The surface covered by this nanobody, on a TfoX N-terminal domain-containing protein from the Terrabacteria group, was made of strands, adjoining loops and a short stretch of helix. It mixed positively charged side chains with aromatic rings and methionines.

Target sequence: MISASEAFEDLAAAYGEEPGVARRRMFGRDGLSRDGRFFAFLDKRGLVLKLPPATRTALVDAGDATTAEAVSPSMRKTWAIVPYADDPQRWRALTAEAFEHARP

Starting nanobody: QVQLQESGGGLVQAGGSLRLSCAASGSSVSDLQVDWDRQAPGKQRELVATIIRSGSTTYADSVKGRFTISRDNAKNTVYLQMNSLKPEDTAVYYCNAIDSVNLADIRLYWGQGTQVTVSS

Folding the sequences together gives this model.
Amino acid sequence: MISASEAFEDLAAAYGEEPGVARRRMFGRDGLSRDGRFFAFLDKRGLVLKLPPATRTALVDAGDATTAEAVSPSMRKTWAIVPYADDPQRWRALTAEAFEHARP
Amino acid sequence: QVQLQESGGGLVQAGGSLRLSCAASGSSVSDLQVDWDRQAPGKQRELVATIIRSGSTTYADSVKGRFTISRDNAKNTVYLQMNSLKPEDTAVYYCNAIDSVNLADIRLYWGQGTQVTVSS
């Protein structure tokens, strides 16, 4: 069983091979950007992802994520916090969706 | 849209000093986190120094006590003062900025780099 930090490290390594992806620490959080647009951050509460509105709403309604207002009120409508829950595959799947959503 | 322009690179003898400038446009530098990175040939990019929006600074261990990052809001410019330069400091230096004023759209910008060469 791997930790949340180890699961994020695996994601960051995989996305580091994708063209246009940069990893950057922002305000104590490790984050990933695609073509200069951040789509994922590791937070103490879980993985903070910029997801399509339908996906974000469905996750929050199901109790599988919270809106990101705990990080900042202005993030409430665009970002979701997905707790690790010892499920690295779920983080991989949702990060892939956030990565595709970050397309121009 | 933020644009960053580095300047101040050049050739200097070991033990010497240089000051790099990162002039910002399109946003106030006081709203940005600004990092200086460097990359020597055949080596991975290395974070050198950071100044965050509050003005707090951090440094890589390899440069602590020798390099100082600072910000001049009136000139909309971030500086990297590099003292006691060593040949190991030879690299292309890049400034990078994170604009998180709009948290719905957090953006990373980078400059084109400036060469610093330290001769022994």
């Amino acid at each position: 069983m791997i930790s949340a930090s180890e699961a994020f490290e695996d994601l960051a390594a995989a996305y580091g091979e994708e063209p246009g992806v940069a990893r950057r620490r922002m305000f104590g959080r490790d984050g990933l950007s695609r073509d200069g647009r951040f789509f994922a951050f590791l937070d103490k509460r879980g993985l903070v992802l910029k997801l399509p509105p339908a996906t974000r709403t469905a996750l929050v309604d199901a109790g599988d994520a919270t809106t990101a207002e705990a990080v900042s009120p202005s993030m409430r409508k665009t970002w979701a916090i997905v707790p690790y829950a010892d499920d690295p595959q779920r983080w991989r799947a949702l990060t892939a969706e956030a990565f595709e959503h970050a397309r121009p | 849209q933020v644009q960053l322009q580095e300047s101040g690179g050049g050739l200097v003898q070991a033990g010497g000093s240089l000051r790099l400038s990162c002039a910002a446009s399109g946003s106030s530098v006081s709203d940005l986190q600004v990092d200086w990175d460097r990359q020597a040939p055949g080596k991975q990019r290395e974070l050198v120094a950071t100044i965050i929006r509050s003005g707090s600074t951090t440094y890589a261990d390899s440069v602590k006590g020798r390099f100082t990052i600072s910000r001049d809001n009136a000139k909309n410019t971030v500086y990297l003062q590099m003292n006691s330069l060593k040949p190991e400091d030879t690299a292309v230096y890049y400034c990078n900025a994170i604009d998180s004023v709009n948290l719905a759209d957090i953006r990373l910008y980078w400059g084109q780099g400036t060469q610093v060469t330290v001769s022994s």

All structures and binding effects described here were computed, and none was measured. Residues are numbered sequentially along each chain, not by an antibody scheme.

At the start, the binder's Asp35 and Asp37 formed salt bridges with target Arg24, while its CDR3 loop lay across target Met26, Phe38 and Met75. Each step mutated the binder and was compared with the current lead, the best design up to then.

## Step 1: Leu103Tyr

The predicted outcome of Leu103Tyr was a loss of binding. This CDR3 leucine had rested against target Met75. Tyrosine kept that contact and a backbone hydrogen bond to target Trp79, and also reached Phe27, Ser72 and Ser74. The wider contact did not explain the loss, and leucine stayed.

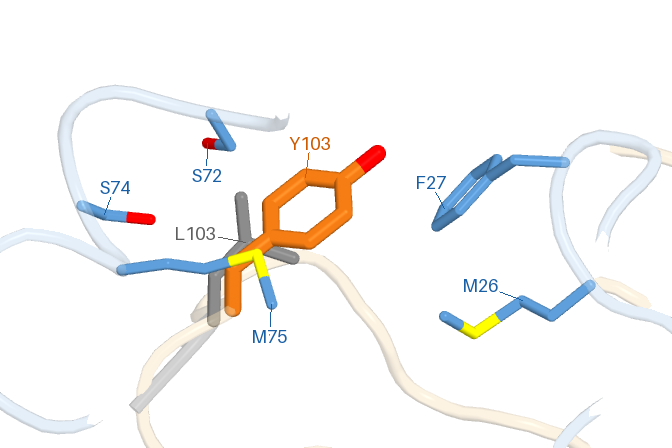
Leu103Tyr (old side chain gray, new orange) beside target Phe27, Ser72, Ser74 and Met75 (blue). Each close-up shows one of several predicted models, with close polar atoms joined by dashes; the discussion ignores those that don't recur across predictions.

## Step 2: Ile106Trp

After Ile106Trp, the binder showed a large loss in predicted affinity and could not be placed reliably on the target. The CDR3 isoleucine had nestled among target Met26, Phe38 and Phe41, where tryptophan was probably too bulky.

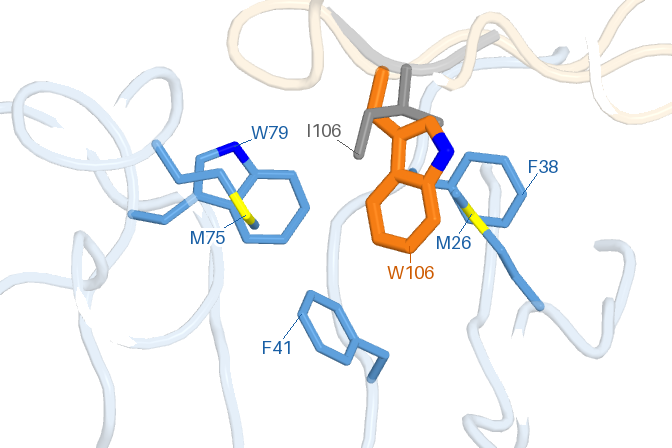
Ile106Trp with target Met26, Phe38 and Phe41.

## Step 3: Gln33Glu and Leu108Gln

With Gln33Glu and Leu108Gln, modelled binding weakened sharply, leaving no dependable complex. Gln33, in CDR1, had hydrogen-bonded to the backbone of target Arg25, and Leu108, in CDR3, had touched target Phe38. Glutamate cannot donate a hydrogen bond as glutamine can, but either mutation could have been responsible.

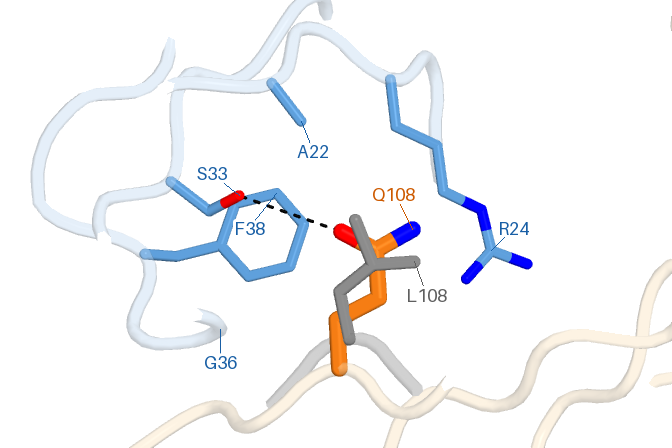
Leu108Gln with target Arg24, Gly36 and Phe38.

## Step 4: Arg53Val and Arg107Tyr

The computed outcome of Arg53Val with Arg107Tyr was a gain in binding. Position 53, in CDR2, made no lasting contact in either form. Arg107, in CDR3, had sat near the like charge of target Arg37, whereas tyrosine lay against that residue and hydrogen-bonded to it. Elsewhere, binder Gln33 and Ile98 picked up target Phe27 as some other contacts faded. Reduced repulsion may have helped, although neither mutation was tested alone. This variant became the current lead.

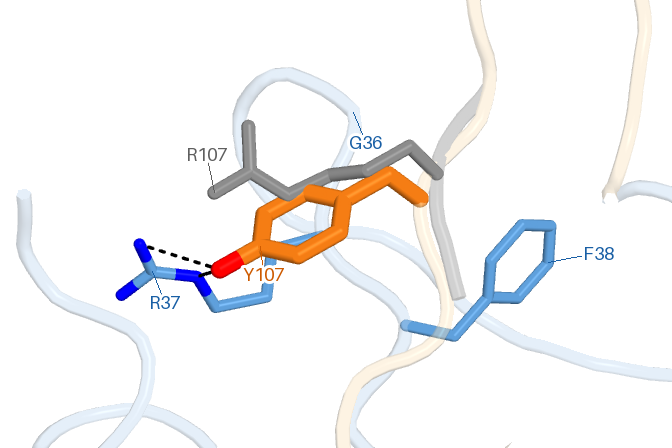
Arg107Tyr with target Gly36, Arg37 and Phe38.

## Step 5: Ala104Asp

After Ala104Asp, predicted affinity fell below that of the current lead. The backbone of this CDR3 residue had hydrogen-bonded to target Thr78 and Trp79. With aspartate, Lys50 replaced Trp79 as a partner, and binder Leu103 lost its bond to target Ser74. The new charge formed no salt bridge and may have displaced the loop.

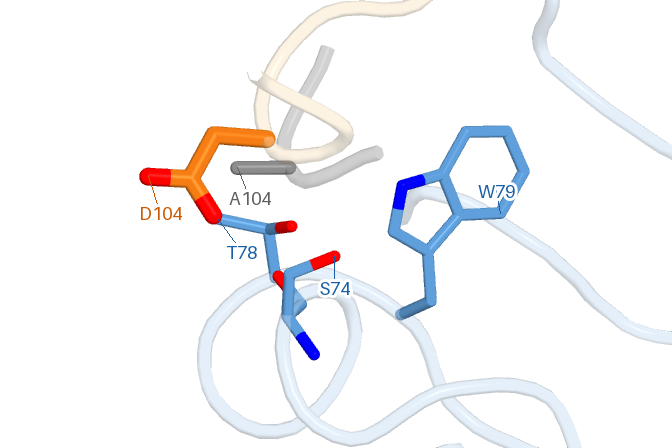
Ala104Asp with target Ser74, Thr78 and Trp79.

## Step 6: Asp35Leu and Ile98Phe

With Asp35Leu and Ile98Phe, expected binding weakened greatly, and the binder's position became uncertain. Leucine could not supply the salt bridge from CDR1 to target Arg24. In CDR3, phenylalanine may have crowded the space that Ile98 had filled beside target Met26, Phe27 and Phe38. The two effects could not be separated.

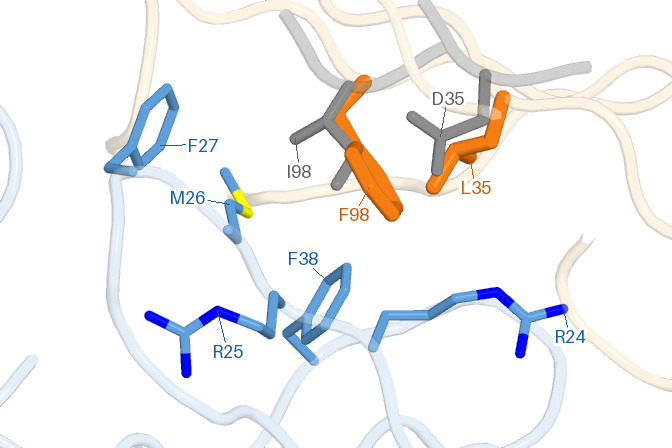
Asp35Leu and Ile98Phe with target Arg24, Met26, Phe27 and Phe38.

## Step 7: Leu108Phe

The modelled outcome of Leu108Phe was a loss of binding. Like leucine, phenylalanine touched target Arg24, Gly36 and Phe38 and made a backbone hydrogen bond with Gly36. The contacts gave no reason for the loss, though the ring may have fitted less comfortably.

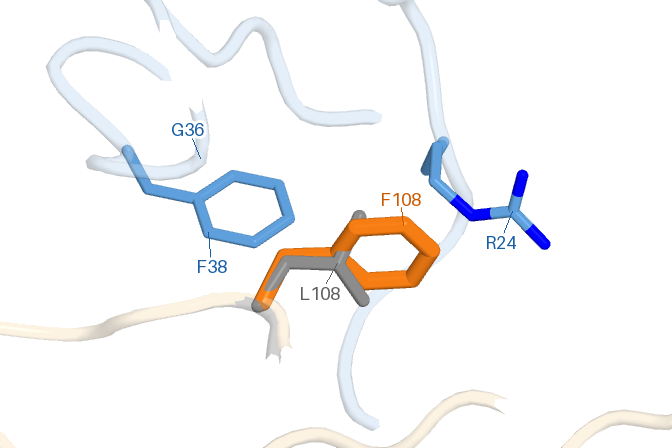
Leu108Phe with target Arg24, Gly36 and Phe38.

## Step 8: Ser100Asp and Ala104Asn

After Ser100Asp and Ala104Asn, predicted affinity dropped steeply, and no trustworthy complex emerged. Ser100, in CDR3, had touched target Phe27, a poor partner for a negative charge. Asparagine, like aspartate before it, added polar bulk where Ala104 approached target Thr78 and Trp79. Either could have hurt.

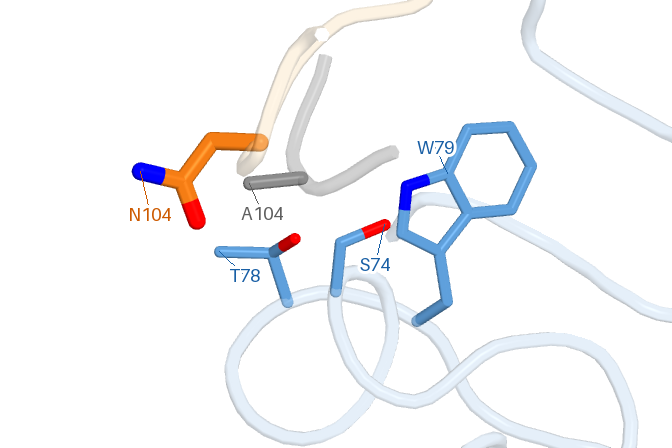
Ala104Asn with target Ser74, Thr78 and Trp79.

## Step 9: Ile98Met and Asn102Asp

With Ile98Met and Asn102Asp, computed binding weakened severely, with no settled placement. Methionine put a flexible chain where branched isoleucine had met target Met26, Phe27 and Phe38. Asn102, also in CDR3, had only grazed target Ser74, but might have supported the loop's shape. The cause remained unresolved.

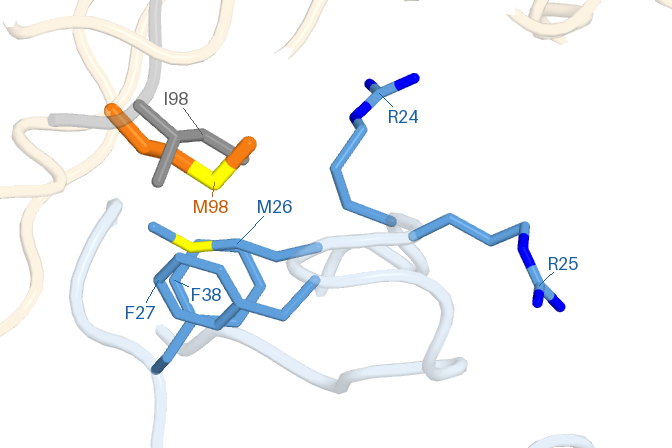
Ile98Met with target Met26, Phe27 and Phe38.

## Step 10: Leu103Gln

The predicted outcome of Leu103Gln was a large loss of binding, without a reliable bound structure. Leucine had lain against target Phe27 and Met75, and the similarly sized glutamine was probably too polar for them. Together with the tyrosine result, this suggested a preference for an aliphatic side chain.

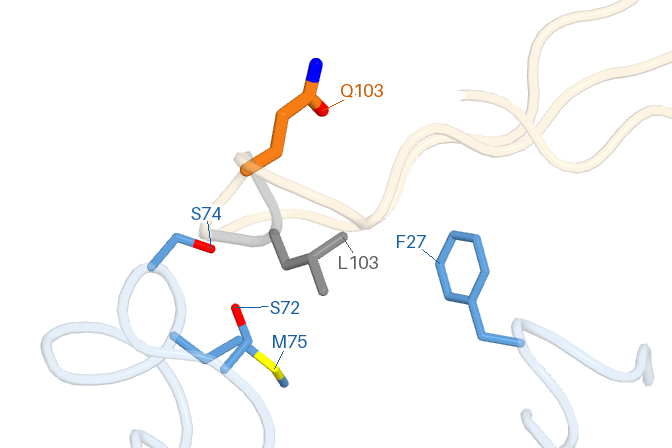
Leu103Gln, overlaid on the earlier design's pose, with target Phe27, Ser74 and Met75.

## Step 11: Ile52Thr and Tyr107Arg

After Ile52Thr and Tyr107Arg, the binder lost modelled affinity relative to the current lead. Position 52, in CDR2, had no persistent contact before or after. Arginine gave up the hydrogen bond to target Arg37 and restored the like charge beside it, while contacts with target Phe27 and Ser74 thinned. Repulsion was a possible cause, but threonine could also have contributed.

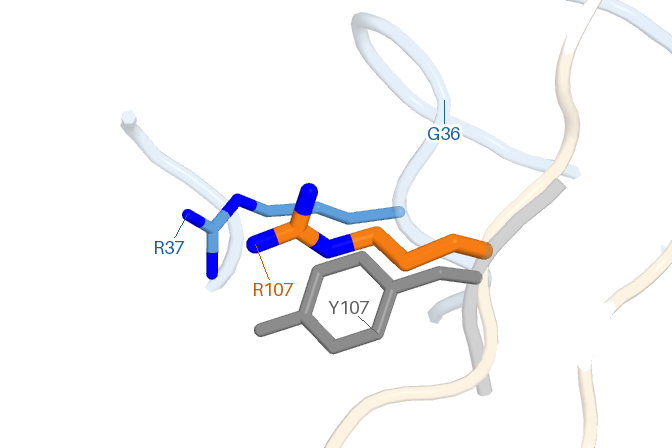
Tyr107Arg with target Gly36 and Arg37.

## Step 12: Val101Lys and Leu108Ser

With Val101Lys and Leu108Ser, predicted binding improved. Val101, in CDR3, had just brushed target Ser74, and lysine found no regular partner. Serine kept the backbone bond to target Gly36 and the contact with Phe38. It no longer reached target Arg24, which binder Asn96 now touched. A smaller residue may have suited position 108, but the credit belonged to the pair, and both passed into the current lead.

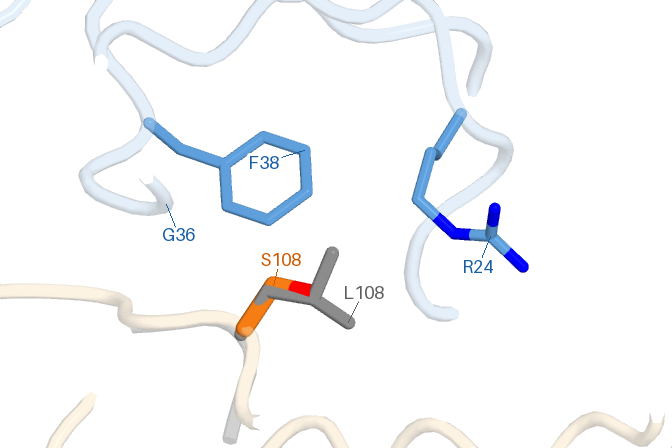
Leu108Ser with target Arg24, Gly36 and Phe38.

## Step 13: Ser100Ala and Tyr107Arg

The expected outcome of Ser100Ala with Tyr107Arg was no real change in binding. Alanine touched target Phe27 as serine had, and arginine again traded a hydrogen bond for a like charge near target Arg37. Either alanine offset a penalty, or arginine cost little in this background. The current lead was retained.

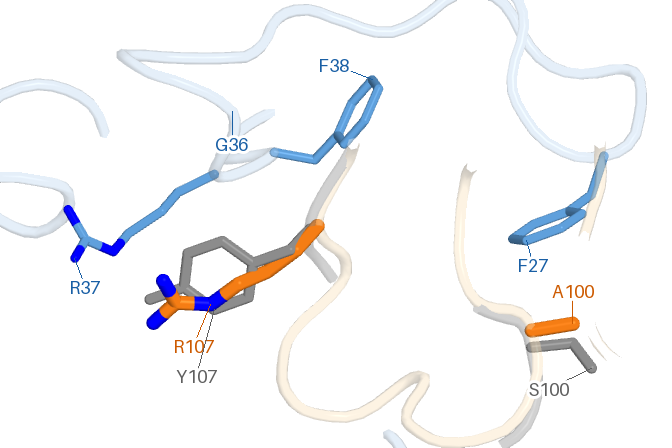
Ser100Ala and Tyr107Arg with target Phe27, Gly36 and Arg37.

## Step 14: Ser100Leu

After Ser100Leu, predicted affinity was on a par with the current lead. Leucine took over serine's contact with target Phe27, but binder Gln33 and Ile98 lost theirs. The larger side chain apparently exchanged one set of contacts for another, and serine stayed.

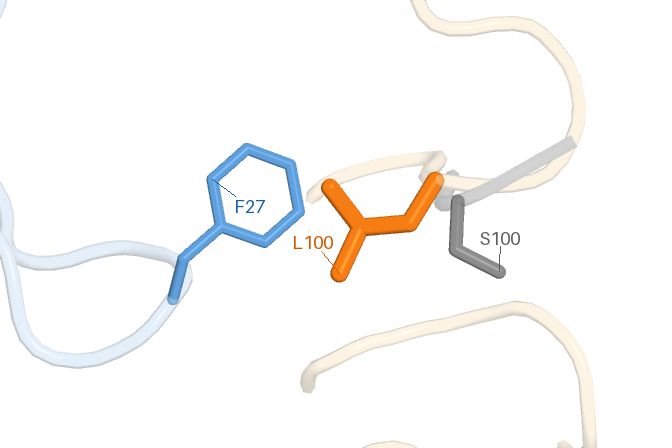
Ser100Leu with target Phe27.

## Step 15: Ser108Pro

With Ser108Pro, computed binding improved. Proline, which has no backbone NH, lost the hydrogen bond with target Gly36 but still touched Phe38. Binder Tyr107 also lost its bond to target Arg37, and Ile98 left target Met26. In exchange, binder Ile52 reached target Phe27, and the backbone at Leu103 and Ala104 bonded to target Ser74. Proline may have stiffened CDR3 in a favorable shape, and this design became the current lead.

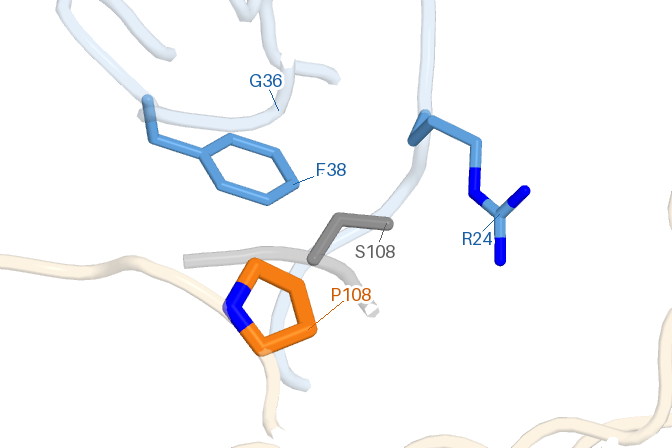
Ser108Pro with target Arg24, Gly36 and Phe38.

## Step 16: Asn102Tyr and Ile106Ser

The modelled outcome of Asn102Tyr with Ile106Ser was a large loss of binding, with no credible complex. Ile106 had filled the space among target Met26, Phe38 and Trp79, which small, polar serine probably left partly empty. Tyrosine, replacing an asparagine that skimmed target Ser74, may have added to the damage.

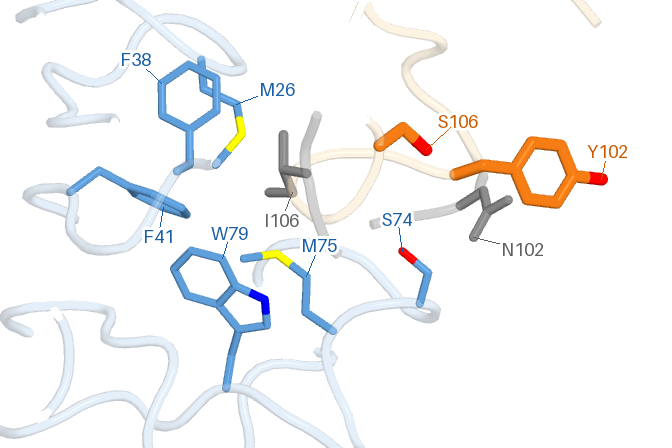
Asn102Tyr and Ile106Ser with target Met26, Phe38, Ser74 and Trp79.

## Step 17: Val53Ile and Asn102His

After Val53Ile and Asn102His, predicted affinity fell far below that of the current lead, and the binding position was unresolved. Val53 had by now come against target Phe27, where isoleucine might have been crowded. Asn102 had made only slight contact with target Ser74, so the contacts did not clearly explain so large a loss.

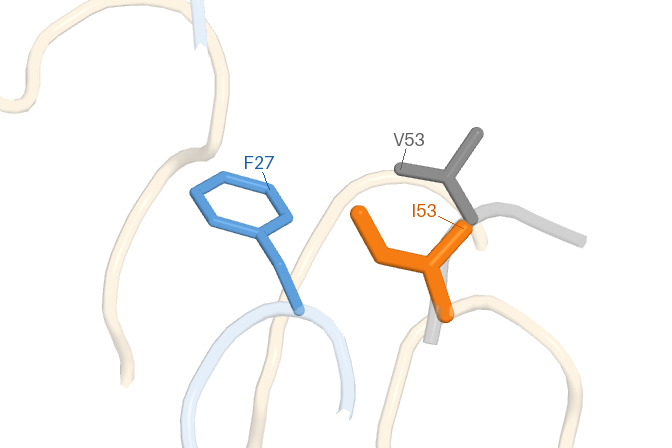
Val53Ile with target Phe27.

## The resulting design

The best design came from step 15 and carried Arg53Val, Val101Lys, Arg107Tyr and Leu108Pro. Its predicted binding was far better than at the start, and its interface was modelled with confidence.

Final sequence: QVQLQESGGGLVQAGGSLRLSCAASGSSVSDLQVDWDRQAPGKQRELVATIIVSGSTTYADSVKGRFTISRDNAKNTVYLQMNSLKPEDTAVYYCNAIDSKNLADIYPYWGQGTQVTVSS

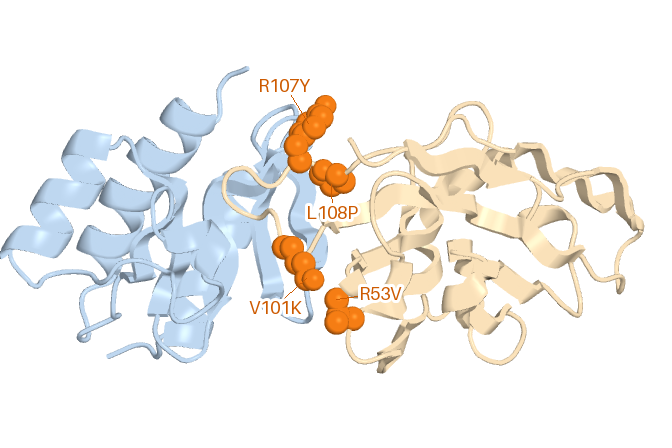
The whole final complex, with the target pale blue, the binder pale orange and side chains that differ from the start as orange spheres.

The predictions favored medium-sized aliphatic side chains against the target's hydrophobic patches: binder Ile106 at Met26, Phe38 and Trp79, Leu103 at Phe27 and Met75, and, less certainly, Ile98 at Phe27 and Phe38. Around these, binder Asp35 and Asp37 paired with target Arg24, Asp105 paired with target Arg37 and Lys50, and Gln33 hydrogen-bonded to the target backbone. Alanine suited binder position 104, and proline suited 108. Tyrosine at 107 was reasonable, though its advantage over arginine was unproven, and position 100 tolerated leucine as well as serine.

The predictions argued against bulky aromatics at binder positions 103, 106 and 108, glutamine at 103 and aspartate at 104. They also suggested keeping Asn102, since every variant that replaced it fared far worse, although each carried a second mutation.